The target is a DksA/TraR C4-type zinc finger protein from Acidimicrobiia. Its binding site is mostly helical, with hydrophobic patches set among charged side chains.

Target sequence: MSALTVAKHRSNLEKLRAETEEGITALEVSYDELDPEEVASDVGAGEDEGGSEGDLTRFERDRIRARIGEERAFLELIDAAMERTKTKKWKNCTRCGEPIGDARLEALPATDLCVTCKANRGAW

Starting minibinder, 93 residues: SELRRRFRRVLQRALARVPGDAQARAFLKLAFEYFEEEVEKAKGSGKSKEELREEIKARFARDMLDPEEQEHPRYRRQMRLANILADKLIELL

The two are predicted to dock like this:
Amino acid sequence: MSALTVAKHRSNLEKLRAETEEGITALEVSYDELDPEEVASDVGAGEDEGGSEGDLTRFERDRIRARIGEERAFLELIDAAMERTKTKKWKNCTRCGEPIGDARLEALPATDLCVTCKANRGAW
Amino acid sequence: SELRRRFRRVLQRALARVPGDAQARAFLKLAFEYFEEEVEKAKGSGKSKEELREEIKARFARDMLDPEEQEHPRYRRQMRLANILADKLIELL
Repeated sequence: MSALTVAKHRSNLEKLRAETEEGITALEVSYDELDPEEVASDVGAGEDEGGSEGDLTRFERDRIRARIGEERAFLELIDAAMERTKTKKWKNCTRCGEPIGDARLEALPATDLCVTCKANRGAW
Repeated sequence: SELRRRFRRVLQRALARVPGDAQARAFLKLAFEYFEEEVEKAKGSGKSKEELREEIKARFARDMLDPEEQEHPRYRRQMRLANILADKLIELL
């Protein structure tokens, strides 16, 4: 098994970033398709209170918005990891300086912590 | 040792089920390294296989992913595969 190179690591980060951006775009489309005012204005015979459909739509839009926020925060982590590849310490934990581990970096390209520091995050 | 050889065979069978899926393969290798070490530490501990299985899986999840990440579609399948790997390694004890 060959060691993880910086070129391979950058490629993994680029792929992860593209997948994350694609996911955000799909979520934004879903968010836009759930416009409460469009749903409320789409009435047939007799007034259907868009309130019930509008309430469910707002609930779903809020969930999608929250997910978009999480994905955008993840893009920031990916970009920070890309910046770290410009240094000689891209394989090292930013908390303790020990190696993160090739397997961990391959599985979780955006991580900046070794398993020990990740496990103890709340304690420091 | 024979146990380590059997462990490796379990890993190879797991990897054979996800050919061409680089993310799943990377995650399985990460999980294997973690579980192999944890199982070795647990030899002679007196804990039942059921206790070890649940403890090791829970600890792996906490050490690798934040709670919200554990449910994220990006990791859901990989975590399921890792849990199956843990079960199979514990069965060899």

The starting binder rests against target A103, R104, E106, A107, L108, V115 and F74, with salt bridges to target E71, K118 and R121. Each design edits the best binder so far, called the parent. All structures and binding outcomes here are computed rather than measured.

## Design 1: Q23H+D63N

Problem: Binder Q23 has no stable partner, while D63 lies against target V115. What does Q23H+D63N do?

Solution: It ranks lower than the parent. H23 grazes target E19, and N63 meets target V115 and A119. These contacts do not explain the decline.

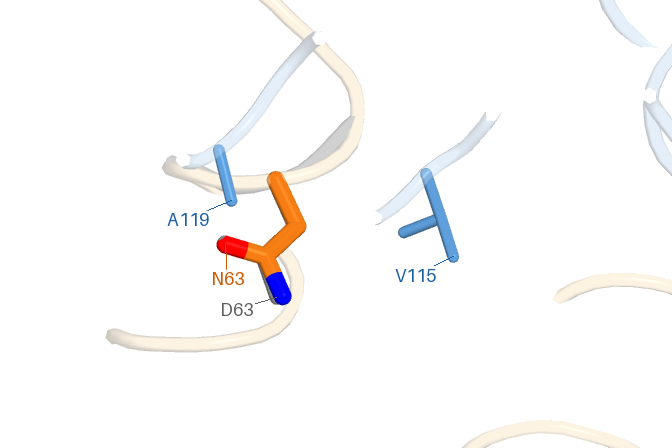
D63N beside target V115 and A119, with the old side chain gray, the new one orange and target residues blue. These views use one predicted model apiece and draw its polar contacts as dashes; the description keeps to bonds found in a majority of the models.

## Design 2: Q23E+M64R

Problem: Binder M64 leans on target V115, and Q23 is free. How does Q23E+M64R fare?

Solution: Predicted binding is far weaker, with no reliable placement. Putting a charge against hydrophobic valine may be costly.

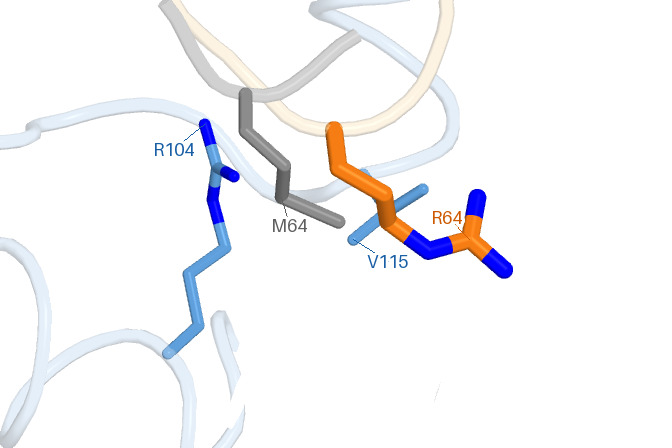
M64R with target R104 and V115.

## Design 3: A26V+R74S

Problem: Binder A26 touches target E106 and A107, while R74 pairs with target E71 and rests on F74. What follows from A26V+R74S?

Solution: The design is far inferior by the score, and its pose is uncertain. Valine may crowd the interface, and serine cannot keep the salt bridge.

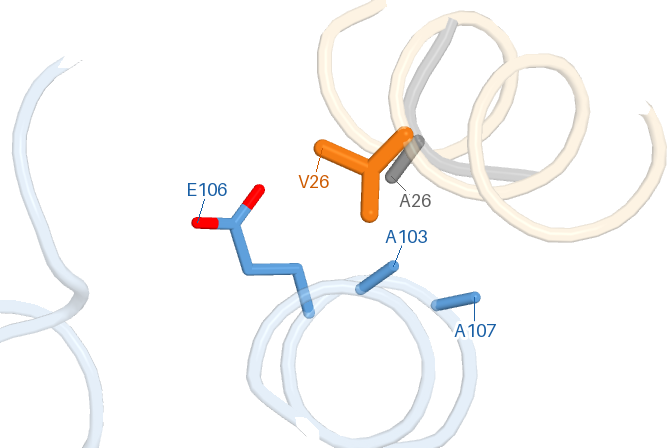
A26V overlaid on the parent's pose, near target A103, E106 and A107.

## Design 4: D63P+P73A

Problem: Binder D63 contacts target V115, and P73 brushes target R67. What about D63P+P73A?

Solution: It ranks far lower and finds no dependable pose. Proline lacks a backbone hydrogen-bond donor and may distort the binder's third helix.

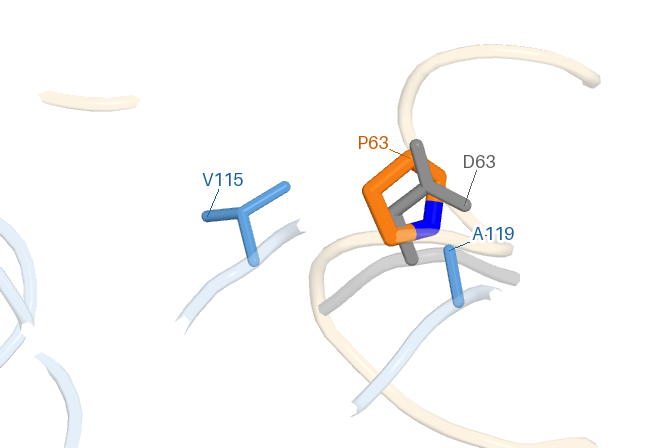
D63P with target V115 and A119.

## Design 5: L30V+E33R

Problem: In the binder's second helix, L30 covers target A103, R104 and A107, while E33 skims A103. How does L30V+E33R compare?

Solution: Predicted binding is much weaker, with the placement unresolved. Valine is shorter than leucine and less suited to helices, which could contribute.

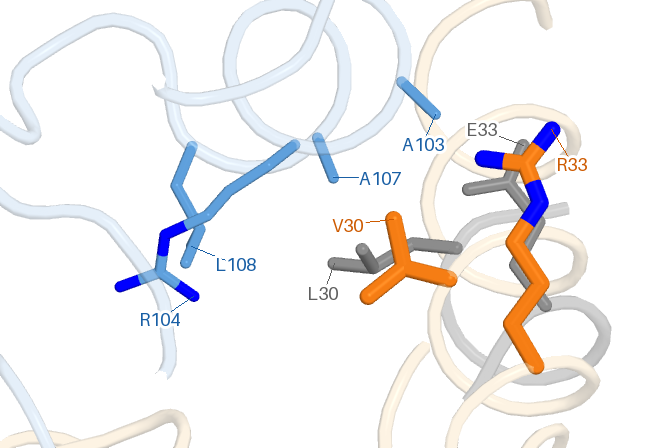
L30V+E33R with target A103, R104, A107 and L108.

## Design 6: L30H+R62H

Problem: Binder L30 covers that same patch, and R62 has no lasting target contact. What does L30H+R62H do?

Solution: It ranks higher and becomes the parent. H30 sits against target A103 and R104, hydrogen-bonding to the latter. H62 meets target A119 and makes a backbone hydrogen bond with R121. Binder F27, Y34 and D63 also gain contacts. Histidine's ability to both pack and hydrogen-bond may help at either position.

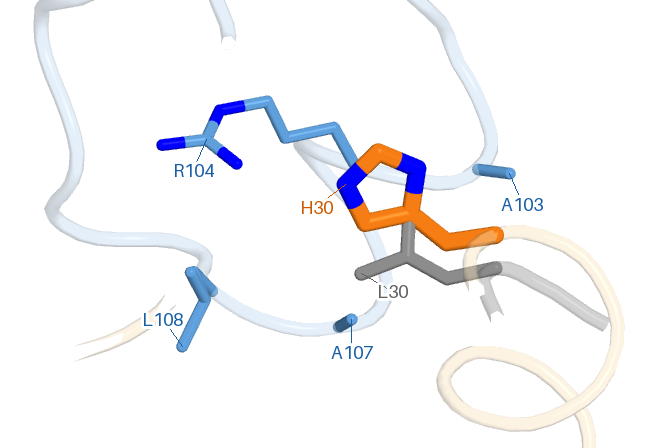
L30H with target A103, R104, A107 and L108.

## Design 7: D63S+Y75M

Problem: Binder D63 now touches target V115 and A119 and has a backbone hydrogen bond with R104. Binder Y75 rests on target L108. How does D63S+Y75M fare?

Solution: By the score it is far inferior, without a clear pose. Losing either the aspartate's fit or the aromatic ring could be responsible.

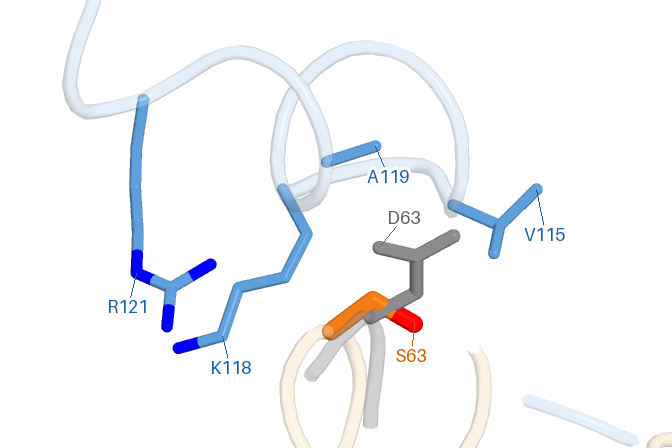
D63S overlaid on the parent's pose, near target V115, K118, A119 and R121.

## Design 8: D63E+M64H

Problem: Binder D63 contacts target R104, V115 and A119, and M64 now meets target L108. What comes of D63E+M64H?

Solution: The pair ranks far lower and cannot be placed reliably. Glutamate keeps the charge, so its extra length or the neighboring histidine may disturb the fit.

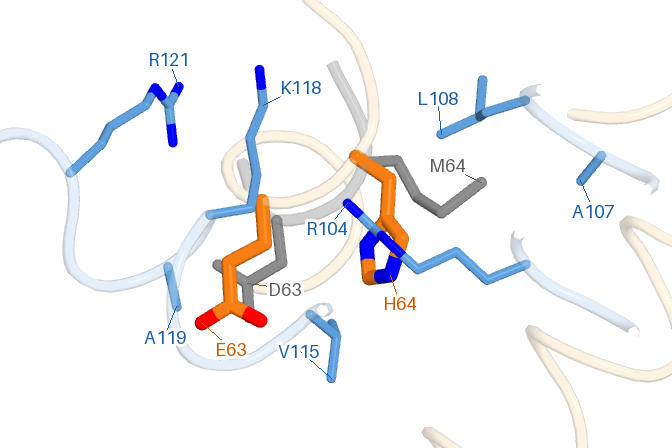
D63E+M64H overlaid on the parent's pose, near target R104, L108, V115 and A119.

## Design 9: A26F+K29L

Problem: Binder A26 nestles against target E106 and A107, while K29 grazes target A103. What does A26F+K29L change?

Solution: Predicted binding is far weaker, and no convincing pose emerges. A phenyl ring may not fit where a methyl group sat.

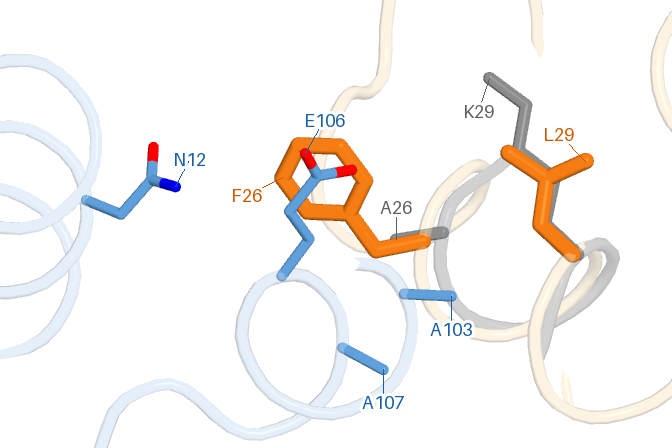
A26F+K29L overlaid on the parent's pose, near target A103, E106 and A107.

## Design 10: D63E+M64Y

Problem: Binder D63 still meets target R104, V115 and A119, with M64 on target L108. Where does D63E+M64Y rank?

Solution: Far lower, with an uncertain pose. Sharing D63E with design 8 makes glutamate a suspect, though neither design isolates it.

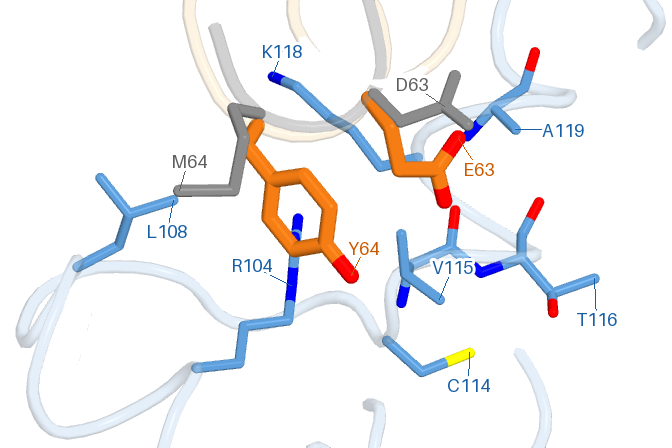
D63E+M64Y overlaid on the parent's pose, near target R104, L108, V115 and A119.

## Design 11: Q23I+E68L

Problem: Binder Q23 brushes target A107, and E68 has no steady partner. How does Q23I+E68L fare?

Solution: It is superior by the score and becomes the parent. The pose shifts, with I23 against target N12 and P109, and L68 against target E70, A73, F74 and L77. Binder D21 gains a salt bridge to target K15, while binder H30 loses its hydrogen bond and Y34 leaves target V115. The added hydrophobic packing plausibly outweighs those losses.

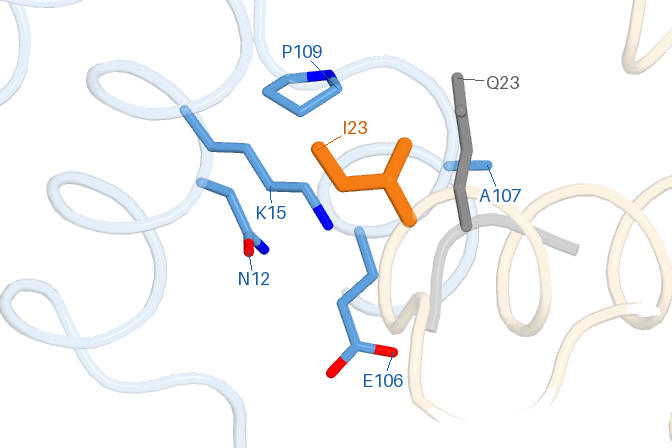
Q23I with target N12, K15, A107 and P109.

## Design 12: D63N+D66Y

Problem: Binder D63 touches target A119, and D66 forms a salt bridge with target R121. What follows from D63N+D66Y?

Solution: Predicted binding is much weaker, with no trustworthy placement. Removing acidic groups beside a basic patch probably hurts.

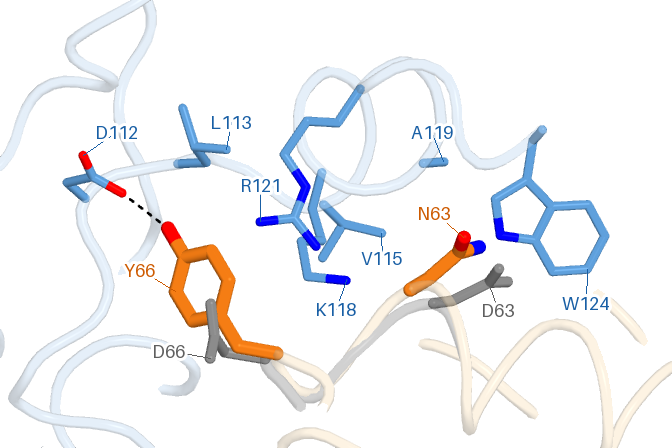
D63N+D66Y with target V115, K118, A119 and R121.

## Design 13: D21H+M64L

Problem: Binder D21 pairs with target K15. Binder M64 now touches target V115 and has a backbone hydrogen bond with R104. What about D21H+M64L?

Solution: It ranks far lower, and the pose is unresolved. Leucine stays hydrophobic, so the lost salt bridge is a plausible cause, though shape may matter too.

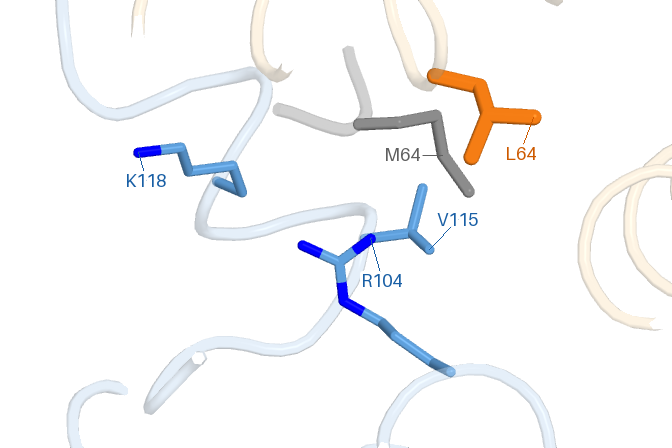
M64L with target R104, V115 and K118.

## Design 14: A26R+L65A

Problem: Binder A26 meets target E106 and A107. Binder L65 touches target L108 and has a backbone hydrogen bond with K118. How does A26R+L65A compare?

Solution: It is far inferior by the score and lacks a reliable pose. Arginine may be too bulky, while alanine offers less packing surface than leucine.

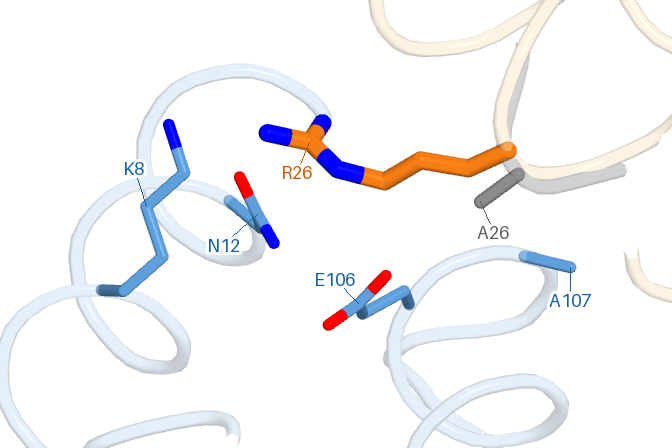
A26R with target K8, N12, E106 and A107.

## Design 15: M64H+E71A

Problem: Binder M64 contacts target R104 and V115, and binder E71 has a backbone hydrogen bond with target R67. What does M64H+E71A do?

Solution: Predicted binding is stronger, making this the parent. Both positions keep their contacts. Binder E69 reaches target L108 as binder F27 and L65 leave it, which does not clearly explain the gain. M64H also appears in design 8, so its effect may depend on the parent or the accompanying edit.

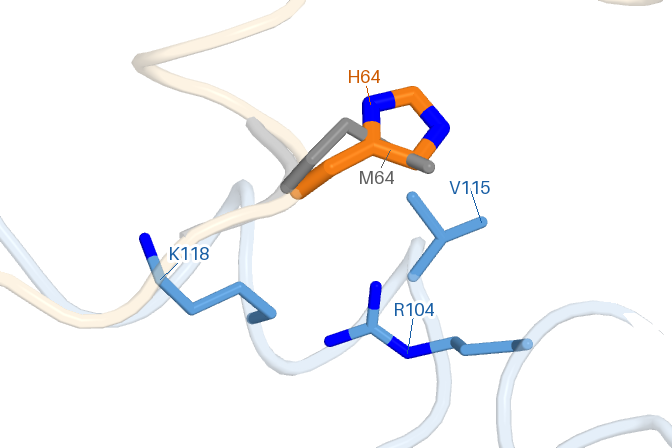
M64H with target R104, V115 and K118.

## Design 16: D66E+Y75V

Problem: Binder D66 pairs with target R121, while Y75 rests on target L108 and hydrogen-bonds to the backbone of A107. How does D66E+Y75V fare?

Solution: The design ranks far lower, with no clear placement. Valine lacks tyrosine's reach and hydroxyl, and the longer acid may misalign the salt bridge.

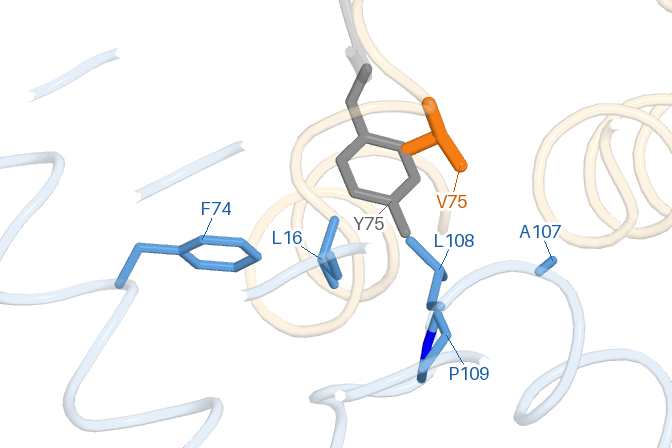
Y75V overlaid on the parent's pose, near target F74, A107, L108 and P109.

## What the target wants

The best design carries L30H+R62H, Q23I+E68L and M64H+E71A. It ranks far higher than the start, with a confidently predicted interface.

Final sequence: SELRRRFRRVLQRALARVPGDAIARAFLKHAFEYFEEEVEKAKGSGKSKEELREEIKARFAHDHLDPLEQAHPRYRRQMRLANILADKLIELL

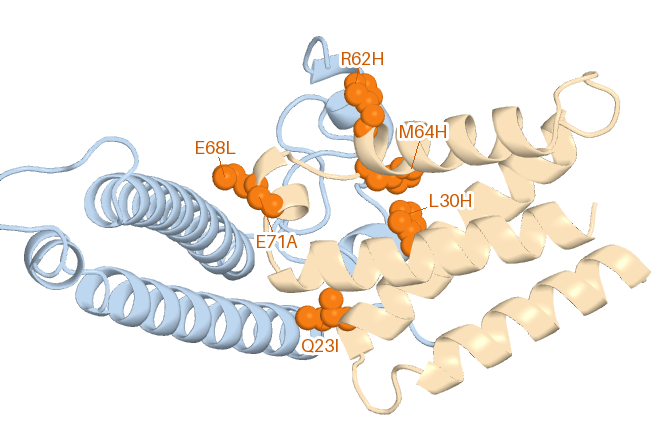
The final complex, with the target pale blue, the binder pale orange and side chains changed from the start as orange spheres.

The predictions favor hydrophobic binder residues at 23, beside target P109, and at 68, beside target A73, F74 and L77. Around target R104 to L108, they favor a binder with small A26 and the rings of F27, H30 and Y75. Binder H62, D63 and H64 line the patch around target V115 and A119, helped by backbone hydrogen bonds. Complementary charges complete the interface: binder D21, D66 and R74 pair with target K15, R121 and E19, respectively.

The predictions disfavor designs that enlarge A26, replace D63 or Y75, put valine at 30 or arginine at 64, or remove those salt-bridging side chains. Because every edit comes in a pair, each single-position preference remains an inference.